# Antibody Fv design against a Tenacibaculum toxin

Target toxin sequence: MSKLNYQLRKEAQFDLEDIFDYSQDNFGLDIAIKYLNELENTFFNLCEYPHIGKDRSEIKFVVYSFVHKEHLILNKITETKIDILRVLHQSRDLPRFIKYL

Starting heavy (HC) and light (LC) chains, each numbered sequentially: VH: DVQLQESGPSLVKPSQTLSLTCSVTGDGRALLGQSWIRKFPGNRLEYMGYVNYFGELEYNPSLKSRISITRDTSKNQYYLDLNSVTTEDTATYYCANYLRGYWGQGTLVTVSA VL: DIVLTQSPATLSVTPGNSVSLSCRASQSVSNYLHWYQQKSHESPRLLIKAASKRASGIPSRFSGSGSGTDFTLSINSVETEDFGMYFCQQFDYNHETFGGGTKLEIK

The two are predicted to dock like this:
């Protein structure tokens, strides 16, 4: 039985660890934990409503982006799951960065 | 900082289940995910599996039929169960956060009749 | 699975000389490769992150290079404390794999 409708790529795991470190160092442990939980809730929302993300197919096929606060979630949608590719600070130059996914 | 410590039996009989605990202390960075890795006699390392903060699991396909990794976030503990062990499962078992390079000291488990 | 092949299996060196250790992947792992050192009776120690970035506290005589399928760990002017096992680890795919290791020993 599947427990989750999303899957994190290893690169997204690294991104989340960096976000956690930044948040803990600047805002403390409680805020860092809260932000991780908010990000997971956002992943669940993408699972429920896959097309609320922005379609980025003008740059690369089957890539979507969705903003949560200061971060941009990049994902793919398959028939069975949401594949979370990256979680990046939204100041990045997204079109150039997506080319390397 | 973060400290990882493995605990459990050092001797297990064939056909039994090997159960180990990884206790994590230190800051909250250890809550982001832990791997179980074992080192066989002869220095070969084998990734066994991973569980992240959200409870997502990944198992080495070679072990998938007999491995279970679980966690108790309220205790900051991670658990490994390996069913139906044989003498070929004799190894030093580590818990590790491979993304940060944090490893426990390892615990030698011998499987012997 | 992505197979990591390390060579040589054993490398004998006189302290003060330099060495290079090879790790080759069966398919591209980009730069998602770590290098570890493990001495007898110790836990693995992370040396190089992401193919080329030295981990905190690692002496500058250690360096990593490569990307894709071919990776090299270089140790300039080997010291007696450097003897032990060296492993590469990939983490670009769905699960980690390790190389078979290179034993660095005194000549």

All structures and effects on binding here come from model predictions, not measurements.

## Step 1: HC Phe54 to Leu

HC Phe54 to Leu is computed to be strongly unfavorable. In CDR-H2, the phenylalanine rests against target Leu8, Leu16, Leu36 and Glu40, while the variant has no reliable placement. Leucine is also hydrophobic, so the ring's size and shape probably matter.

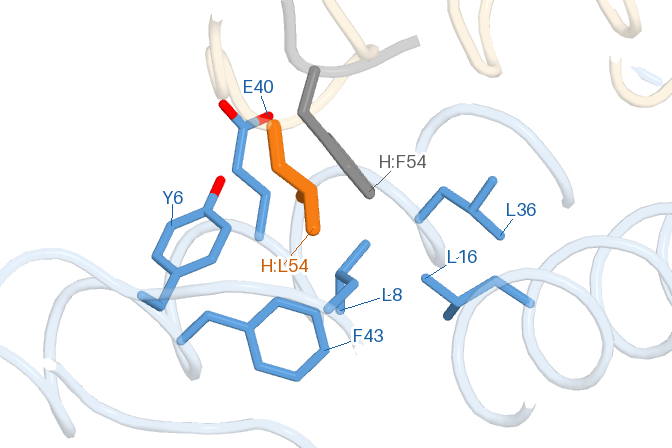
HC Phe54 (gray) to Leu (orange), with target Leu8, Leu16, Leu36 and Glu40 (blue). Here and below, any dashes link polar atoms that lie close in one sampled model; the text follows the consensus of the predictions, so the two can differ.

## Step 2: HC Arg100 to Met

HC Arg100 to Met is expected to help and becomes the current lead. This CDR-H3 position gives up salt bridges to target Glu17 and Asp21, and methionine makes no lasting contact. Elsewhere, HC Gly28, Tyr50 and Asn52 gain hydrogen bonds to target Gln24, Glu17 and Gln13, respectively, so the benefit may be indirect.

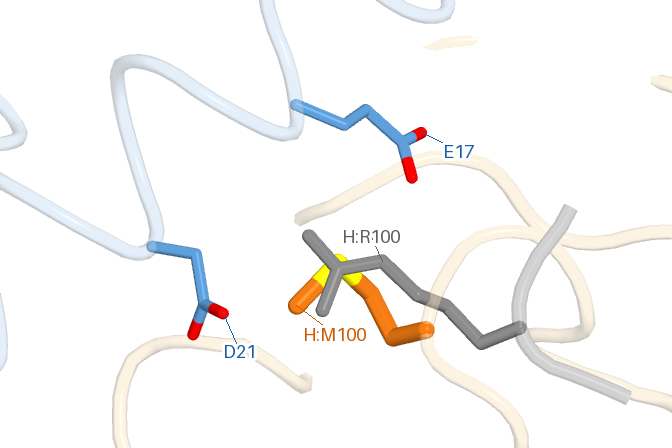
HC Arg100 to Met, with target Glu17 and Asp21.

## Step 3: HC Arg29 to Pro, LC Phe91 to Trp, LC Tyr93 to Glu

With HC Arg29 to Pro, LC Phe91 to Trp and LC Tyr93 to Glu, the design is far less likely to bind, by the model. No dependable pose emerges. Proline cannot make the CDR-H1 arginine's salt bridges to target Asp21 and Asp25, and tryptophan may crowd CDR-L3 against target Phe14, but the effects cannot be separated.

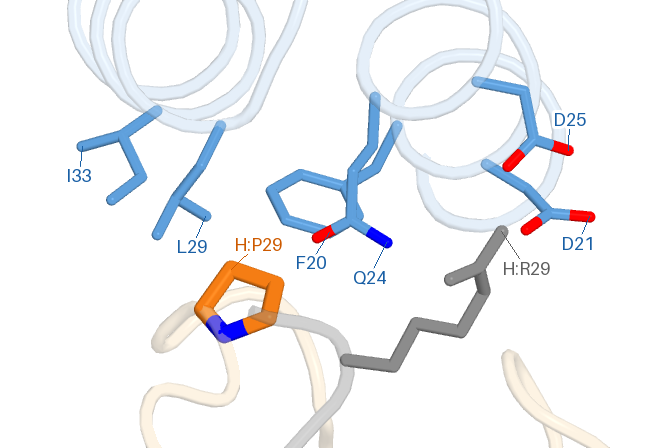
HC Arg29 to Pro, overlaid on the earlier pose, with target Asp21 and Asp25.

## Step 4: HC Arg29 to Lys

HC Arg29 to Lys is expected to hurt. Lysine keeps the salt bridge to target Asp21 but loses the one to Asp25. Arginine's broader charged group seems better able to span both acids.

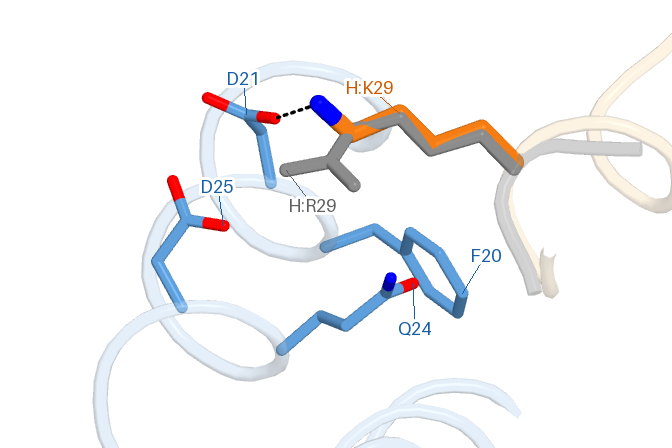
HC Arg29 to Lys, with target Asp21 and Asp25.

## Step 5: HC Gly28 to Ser, LC Phe91 to Tyr, LC Asp92 to His

Together, HC Gly28 to Ser, LC Phe91 to Tyr and LC Asp92 to His are computed to be unfavorable. HC Ser28 hydrogen-bonds to target Gln24, as glycine's backbone did, and LC Tyr91 stays against target Phe14. LC His92 replaces a like-charge encounter with target Glu11 with a hydrogen bond. These contacts do not explain the decline, though HC Tyr50 loses its bond to target Glu17.

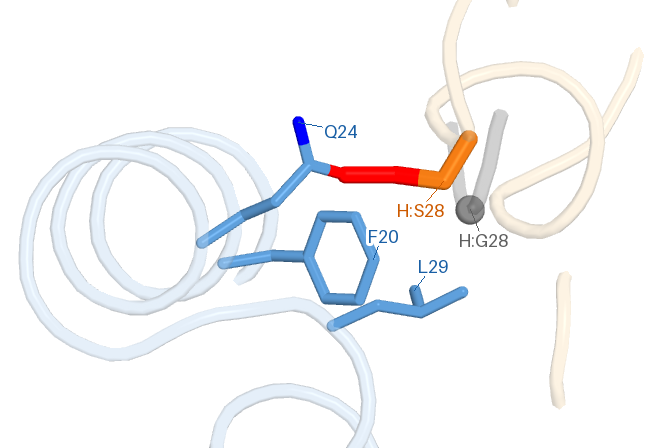
HC Gly28 to Ser, with target Gln24 and Leu29.

## Step 6: HC Tyr53 to Leu, LC Tyr93 to His, LC Glu96 to Ile

The model sees little change from HC Tyr53 to Leu, LC Tyr93 to His and LC Glu96 to Ile, so the current lead stays. In CDR-H2, leucine keeps contact with target Leu36 but drops the hydrogen bond to Asn37. LC His93 is peripheral, like the tyrosine, and LC Ile96 forfeits a salt bridge to target Lys10. New CDR-H3 contacts with target Gln13, Phe14 and Glu17 may compensate.

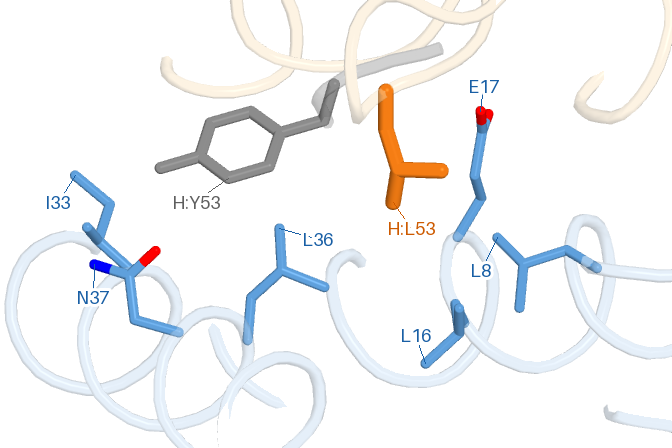
HC Tyr53 to Leu, with target Leu36 and Asn37.

## Step 7: HC Gly33 to Lys

HC Gly33 to Lys makes the design less likely to bind, by the model. Like the CDR-H1 glycine, lysine only grazes target Glu17, forming no salt bridge. The three hydrogen bonds gained in step 2 disappear, suggesting that the added bulk disturbs neighboring residues.

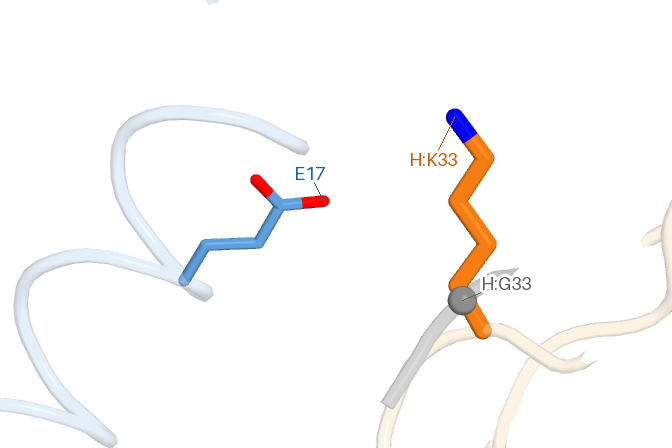
HC Gly33 to Lys, with target Glu17.

## Step 8: HC Leu31 to Arg, Leu32 to Tyr, Glu56 to Lys

Swapping HC Leu31 to Arg, Leu32 to Tyr and Glu56 to Lys is expected to hurt. The two CDR-H1 positions keep their target partners, Ile33 for the first and Glu17 and Phe20 for the second. HC Lys56 bonds to the backbone of target Tyr6 but leaves Leu8. HC Tyr50 and Asn52 lose hydrogen bonds, and no single swap can be blamed.

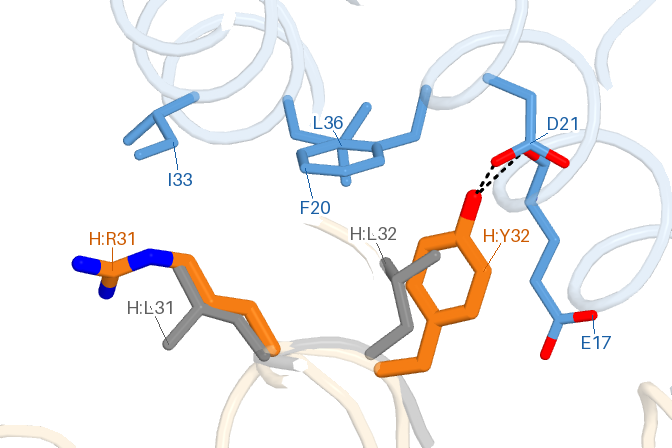
HC Leu31 to Arg and Leu32 to Tyr, with target Glu17, Phe20 and Ile33.

## Step 9: HC Phe54 to Glu

HC Phe54 to Glu is expected to hurt badly, and the model cannot settle on a complex. In the ring's place, a carboxylate would face three target leucines and the like-charged Glu40. Alongside step 1, this points to a need for a large hydrophobic group.

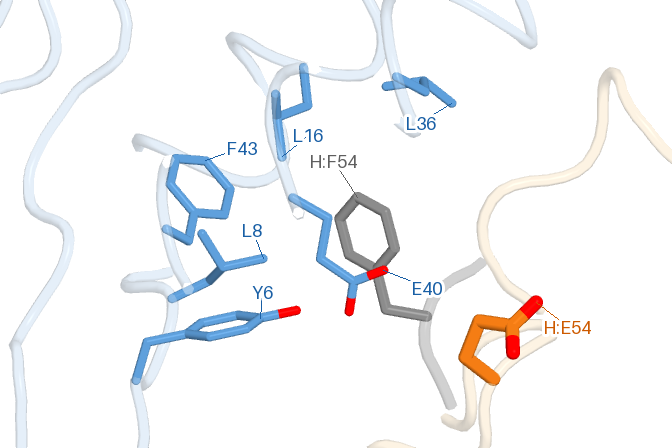
HC Phe54 to Glu, overlaid on the earlier pose, with target Leu8, Leu16, Leu36 and Glu40.

## Step 10: HC Glu56 to Leu, HC Glu58 to Gln, LC Tyr93 to Glu

HC Glu56 to Leu, HC Glu58 to Gln and LC Tyr93 to Glu are computed to be roughly neutral and are not kept. HC Leu56 still lies against target Tyr6 and Leu8 in a strand. HC Gln58 trades a salt bridge with target Lys10 for a hydrogen bond, while LC Glu93 gains a salt bridge to target Arg9. The changes may cancel.

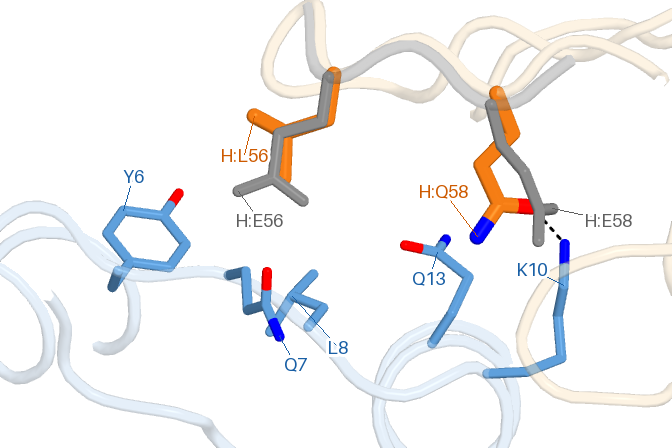
HC Glu56 to Leu and Glu58 to Gln, with target Tyr6, Leu8 and Lys10.

## Step 11: HC Arg29 to Lys, HC Tyr53 to Glu, LC Asp92 to Asn

The combination of HC Arg29 to Lys, HC Tyr53 to Glu and LC Asp92 to Asn is computed to be highly unfavorable. Its pose is too uncertain to interpret. The lysine alone cost less in step 4, so the other swaps probably contribute, perhaps through the charge placed beside hydrophobic target Leu36.

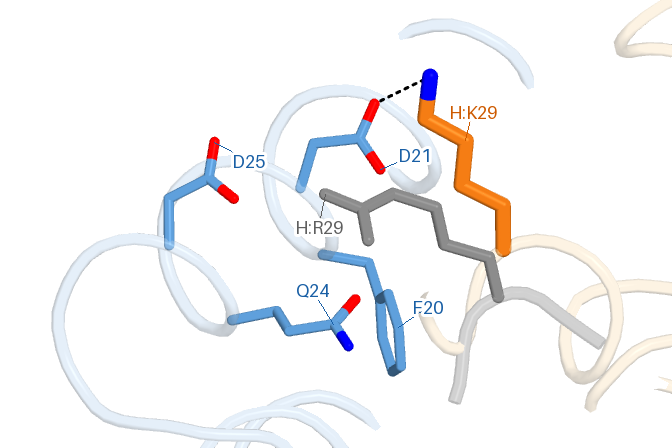
HC Arg29 to Lys, with target Asp21 and Asp25.

## Step 12: HC Met100 to Arg, LC Tyr32 to Arg

After HC Met100 to Arg and LC Tyr32 to Arg, the design is about as likely to bind, by the model, and the current lead stands. HC Arg100 forms salt bridges with target Asp18 and Asp21. In CDR-L1, Arg32 adds a salt bridge to target Glu11 and hydrogen-bonds to the target's Tyr100 backbone rather than its Arg86. Losing the bond from HC Tyr50 to target Glu17 may offset these gains.

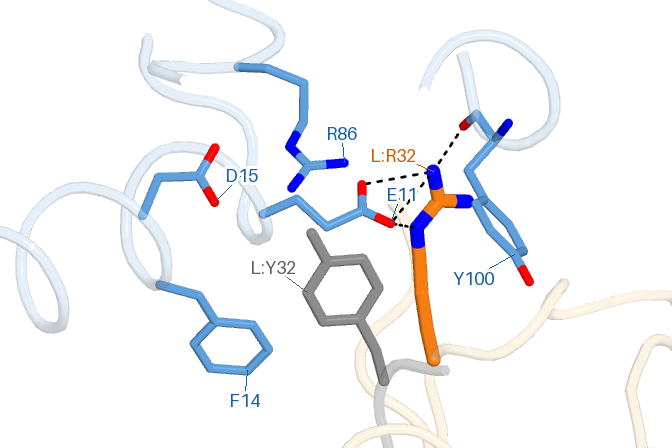
LC Tyr32 to Arg, with target Glu11, Arg86 and Tyr100.

## Step 13: HC Leu31 to Lys

HC Leu31 to Lys is computed to be unfavorable. Both side chains touch target Ile33, but HC Asn52 loses target Gln13 and HC Phe54 loses target Leu36. Since arginine here also accompanied a decline, this nonpolar contact may suit an uncharged residue.

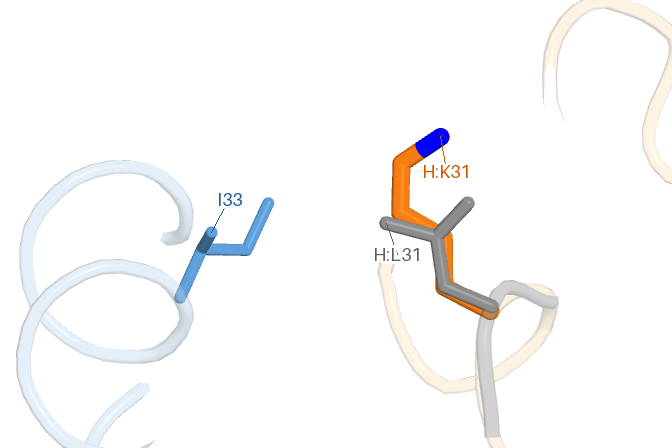
HC Leu31 to Lys, with target Ile33.

## Step 14: HC Leu32 to Trp, Glu58 to Asp

Pairing HC Leu32 to Trp with HC Glu58 to Asp is expected to hurt severely. No convincing arrangement is found. Tryptophan may be too bulky against target Glu17 and Phe20, or aspartate too short to reach target Lys10.

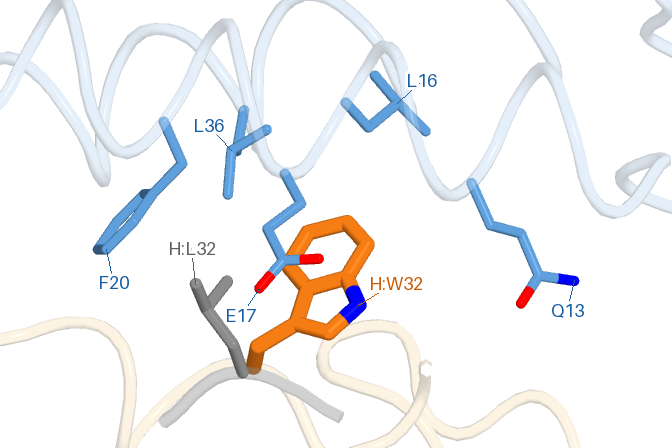
HC Leu32 to Trp, with target Glu17 and Phe20.

## Step 15: HC Leu32 to Arg

By the model, HC Leu32 to Arg leaves the design much less likely to bind. The docking becomes uncertain, even though target Glu17 offers an opposite charge. Leucine's nonpolar contact with target Phe20 may count for more.

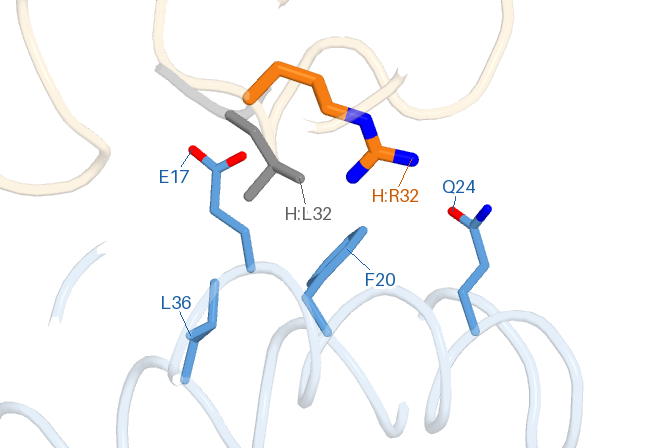
HC Leu32 to Arg, overlaid on the earlier pose, with target Glu17 and Phe20.

## Step 16: HC Leu32 to Val

HC Leu32 to Val is computed to be very unfavorable, with no trustworthy pose. Shorter and branched nearer the backbone, valine may fail to fill the space against target Glu17 and Phe20. The position appears to select for shape as well as hydrophobicity.

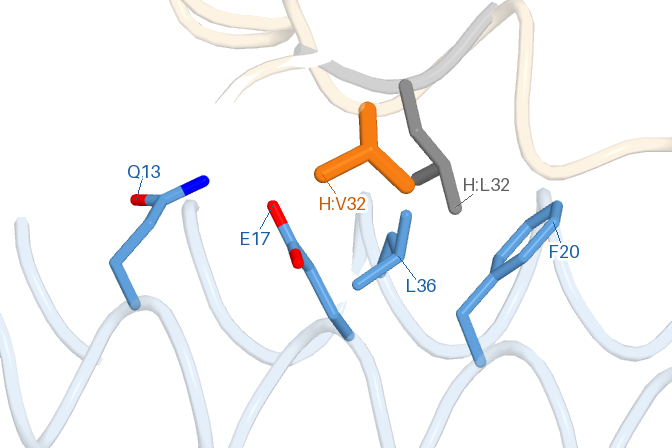
HC Leu32 to Val, with target Glu17 and Phe20.

## Step 17: HC Tyr53 to Phe, Glu56 to Gln

HC Tyr53 to Phe with HC Glu56 to Gln is computed to be favorable, and the pair enters the current lead. Without the hydroxyl, HC Phe53 gives up the bond to target Asn37 and nestles against Phe20 and Ile33 as well as Leu36. HC Gln56 leaves target Leu8 but hydrogen-bonds to Tyr6. Either the wider hydrophobic contact or the new bond could be responsible.

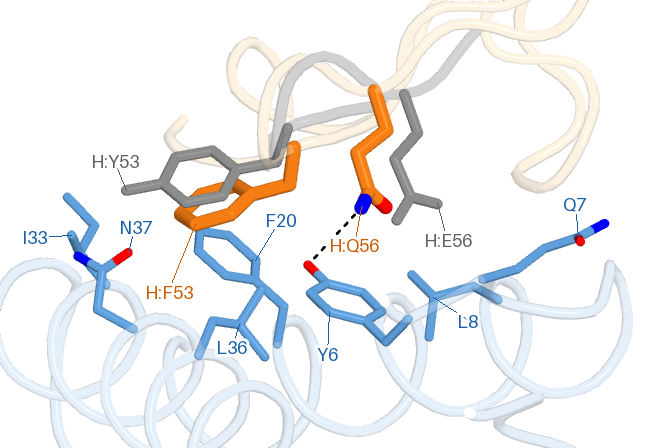
HC Tyr53 to Phe and Glu56 to Gln, with target Tyr6, Phe20, Ile33 and Leu36.

## Step 18: HC Leu99 to Tyr, HC Met100 to Arg, LC Tyr32 to Arg

HC Leu99 to Tyr, HC Met100 to Arg and LC Tyr32 to Arg are expected to help, and all are kept. In CDR-H3, Tyr99 retains contact with target Phe14 and adds a hydrogen bond to Asp18. The arginines repeat their salt bridges from step 12, and HC Asn97 gains a bond to target Glu17. The arginine pair was neutral earlier, which hints at the tyrosine, but the CDR-H2 background has changed too.

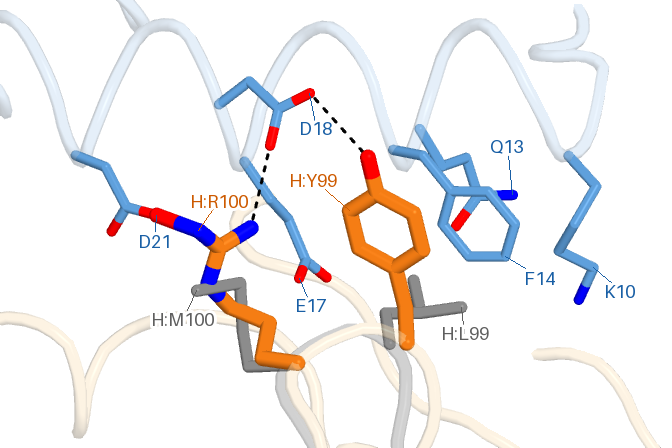
HC Leu99 to Tyr and Met100 to Arg, with target Phe14, Glu17, Asp18 and Asp21.

## What this target wants from a binder

The best design comes from step 18 and is far more likely to bind than the start, by the model. It carries HC Phe53, Gln56 and Tyr99 and LC Arg32, with HC Arg100 restored.

Final sequences: VH: DVQLQESGPSLVKPSQTLSLTCSVTGDGRALLGQSWIRKFPGNRLEYMGYVNFFGQLEYNPSLKSRISITRDTSKNQYYLDLNSVTTEDTATYYCANYYRGYWGQGTLVTVSA VL: DIVLTQSPATLSVTPGNSVSLSCRASQSVSNRLHWYQQKSHESPRLLIKAASKRASGIPSRFSGSGSGTDFTLSINSVETEDFGMYFCQQFDYNHETFGGGTKLEIK

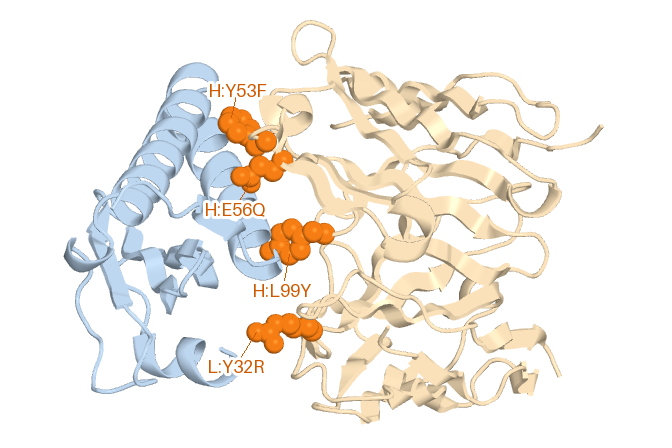
The final complex, with the target pale blue, the binder pale orange and side chains that differ from the start as orange spheres.

The predictions favor a closely fitted hydrophobic core: HC Phe54 against target Leu8, Leu16 and Leu36, HC Leu32 against target Phe20, and HC Leu31 against target Ile33. HC Phe53 extends this patch, while HC Tyr98, HC Tyr99 and LC Phe91 surround target Phe14, though none of these is tested alone.

Along the target's acidic helix, they favor HC Arg29 spanning Asp21 and Asp25. Arginines at HC 100 and LC 32 also find acidic partners, but their value seems to depend on context. HC Glu58 and LC Glu96 pair with target Lys10, yet each can be replaced within a neutral combination.

The predictions argue against shrinking or charging HC 32 and 54, shortening HC Arg29 to lysine, and placing lysine at HC 31 or 33. A nearby opposite charge alone does not make a swap favorable.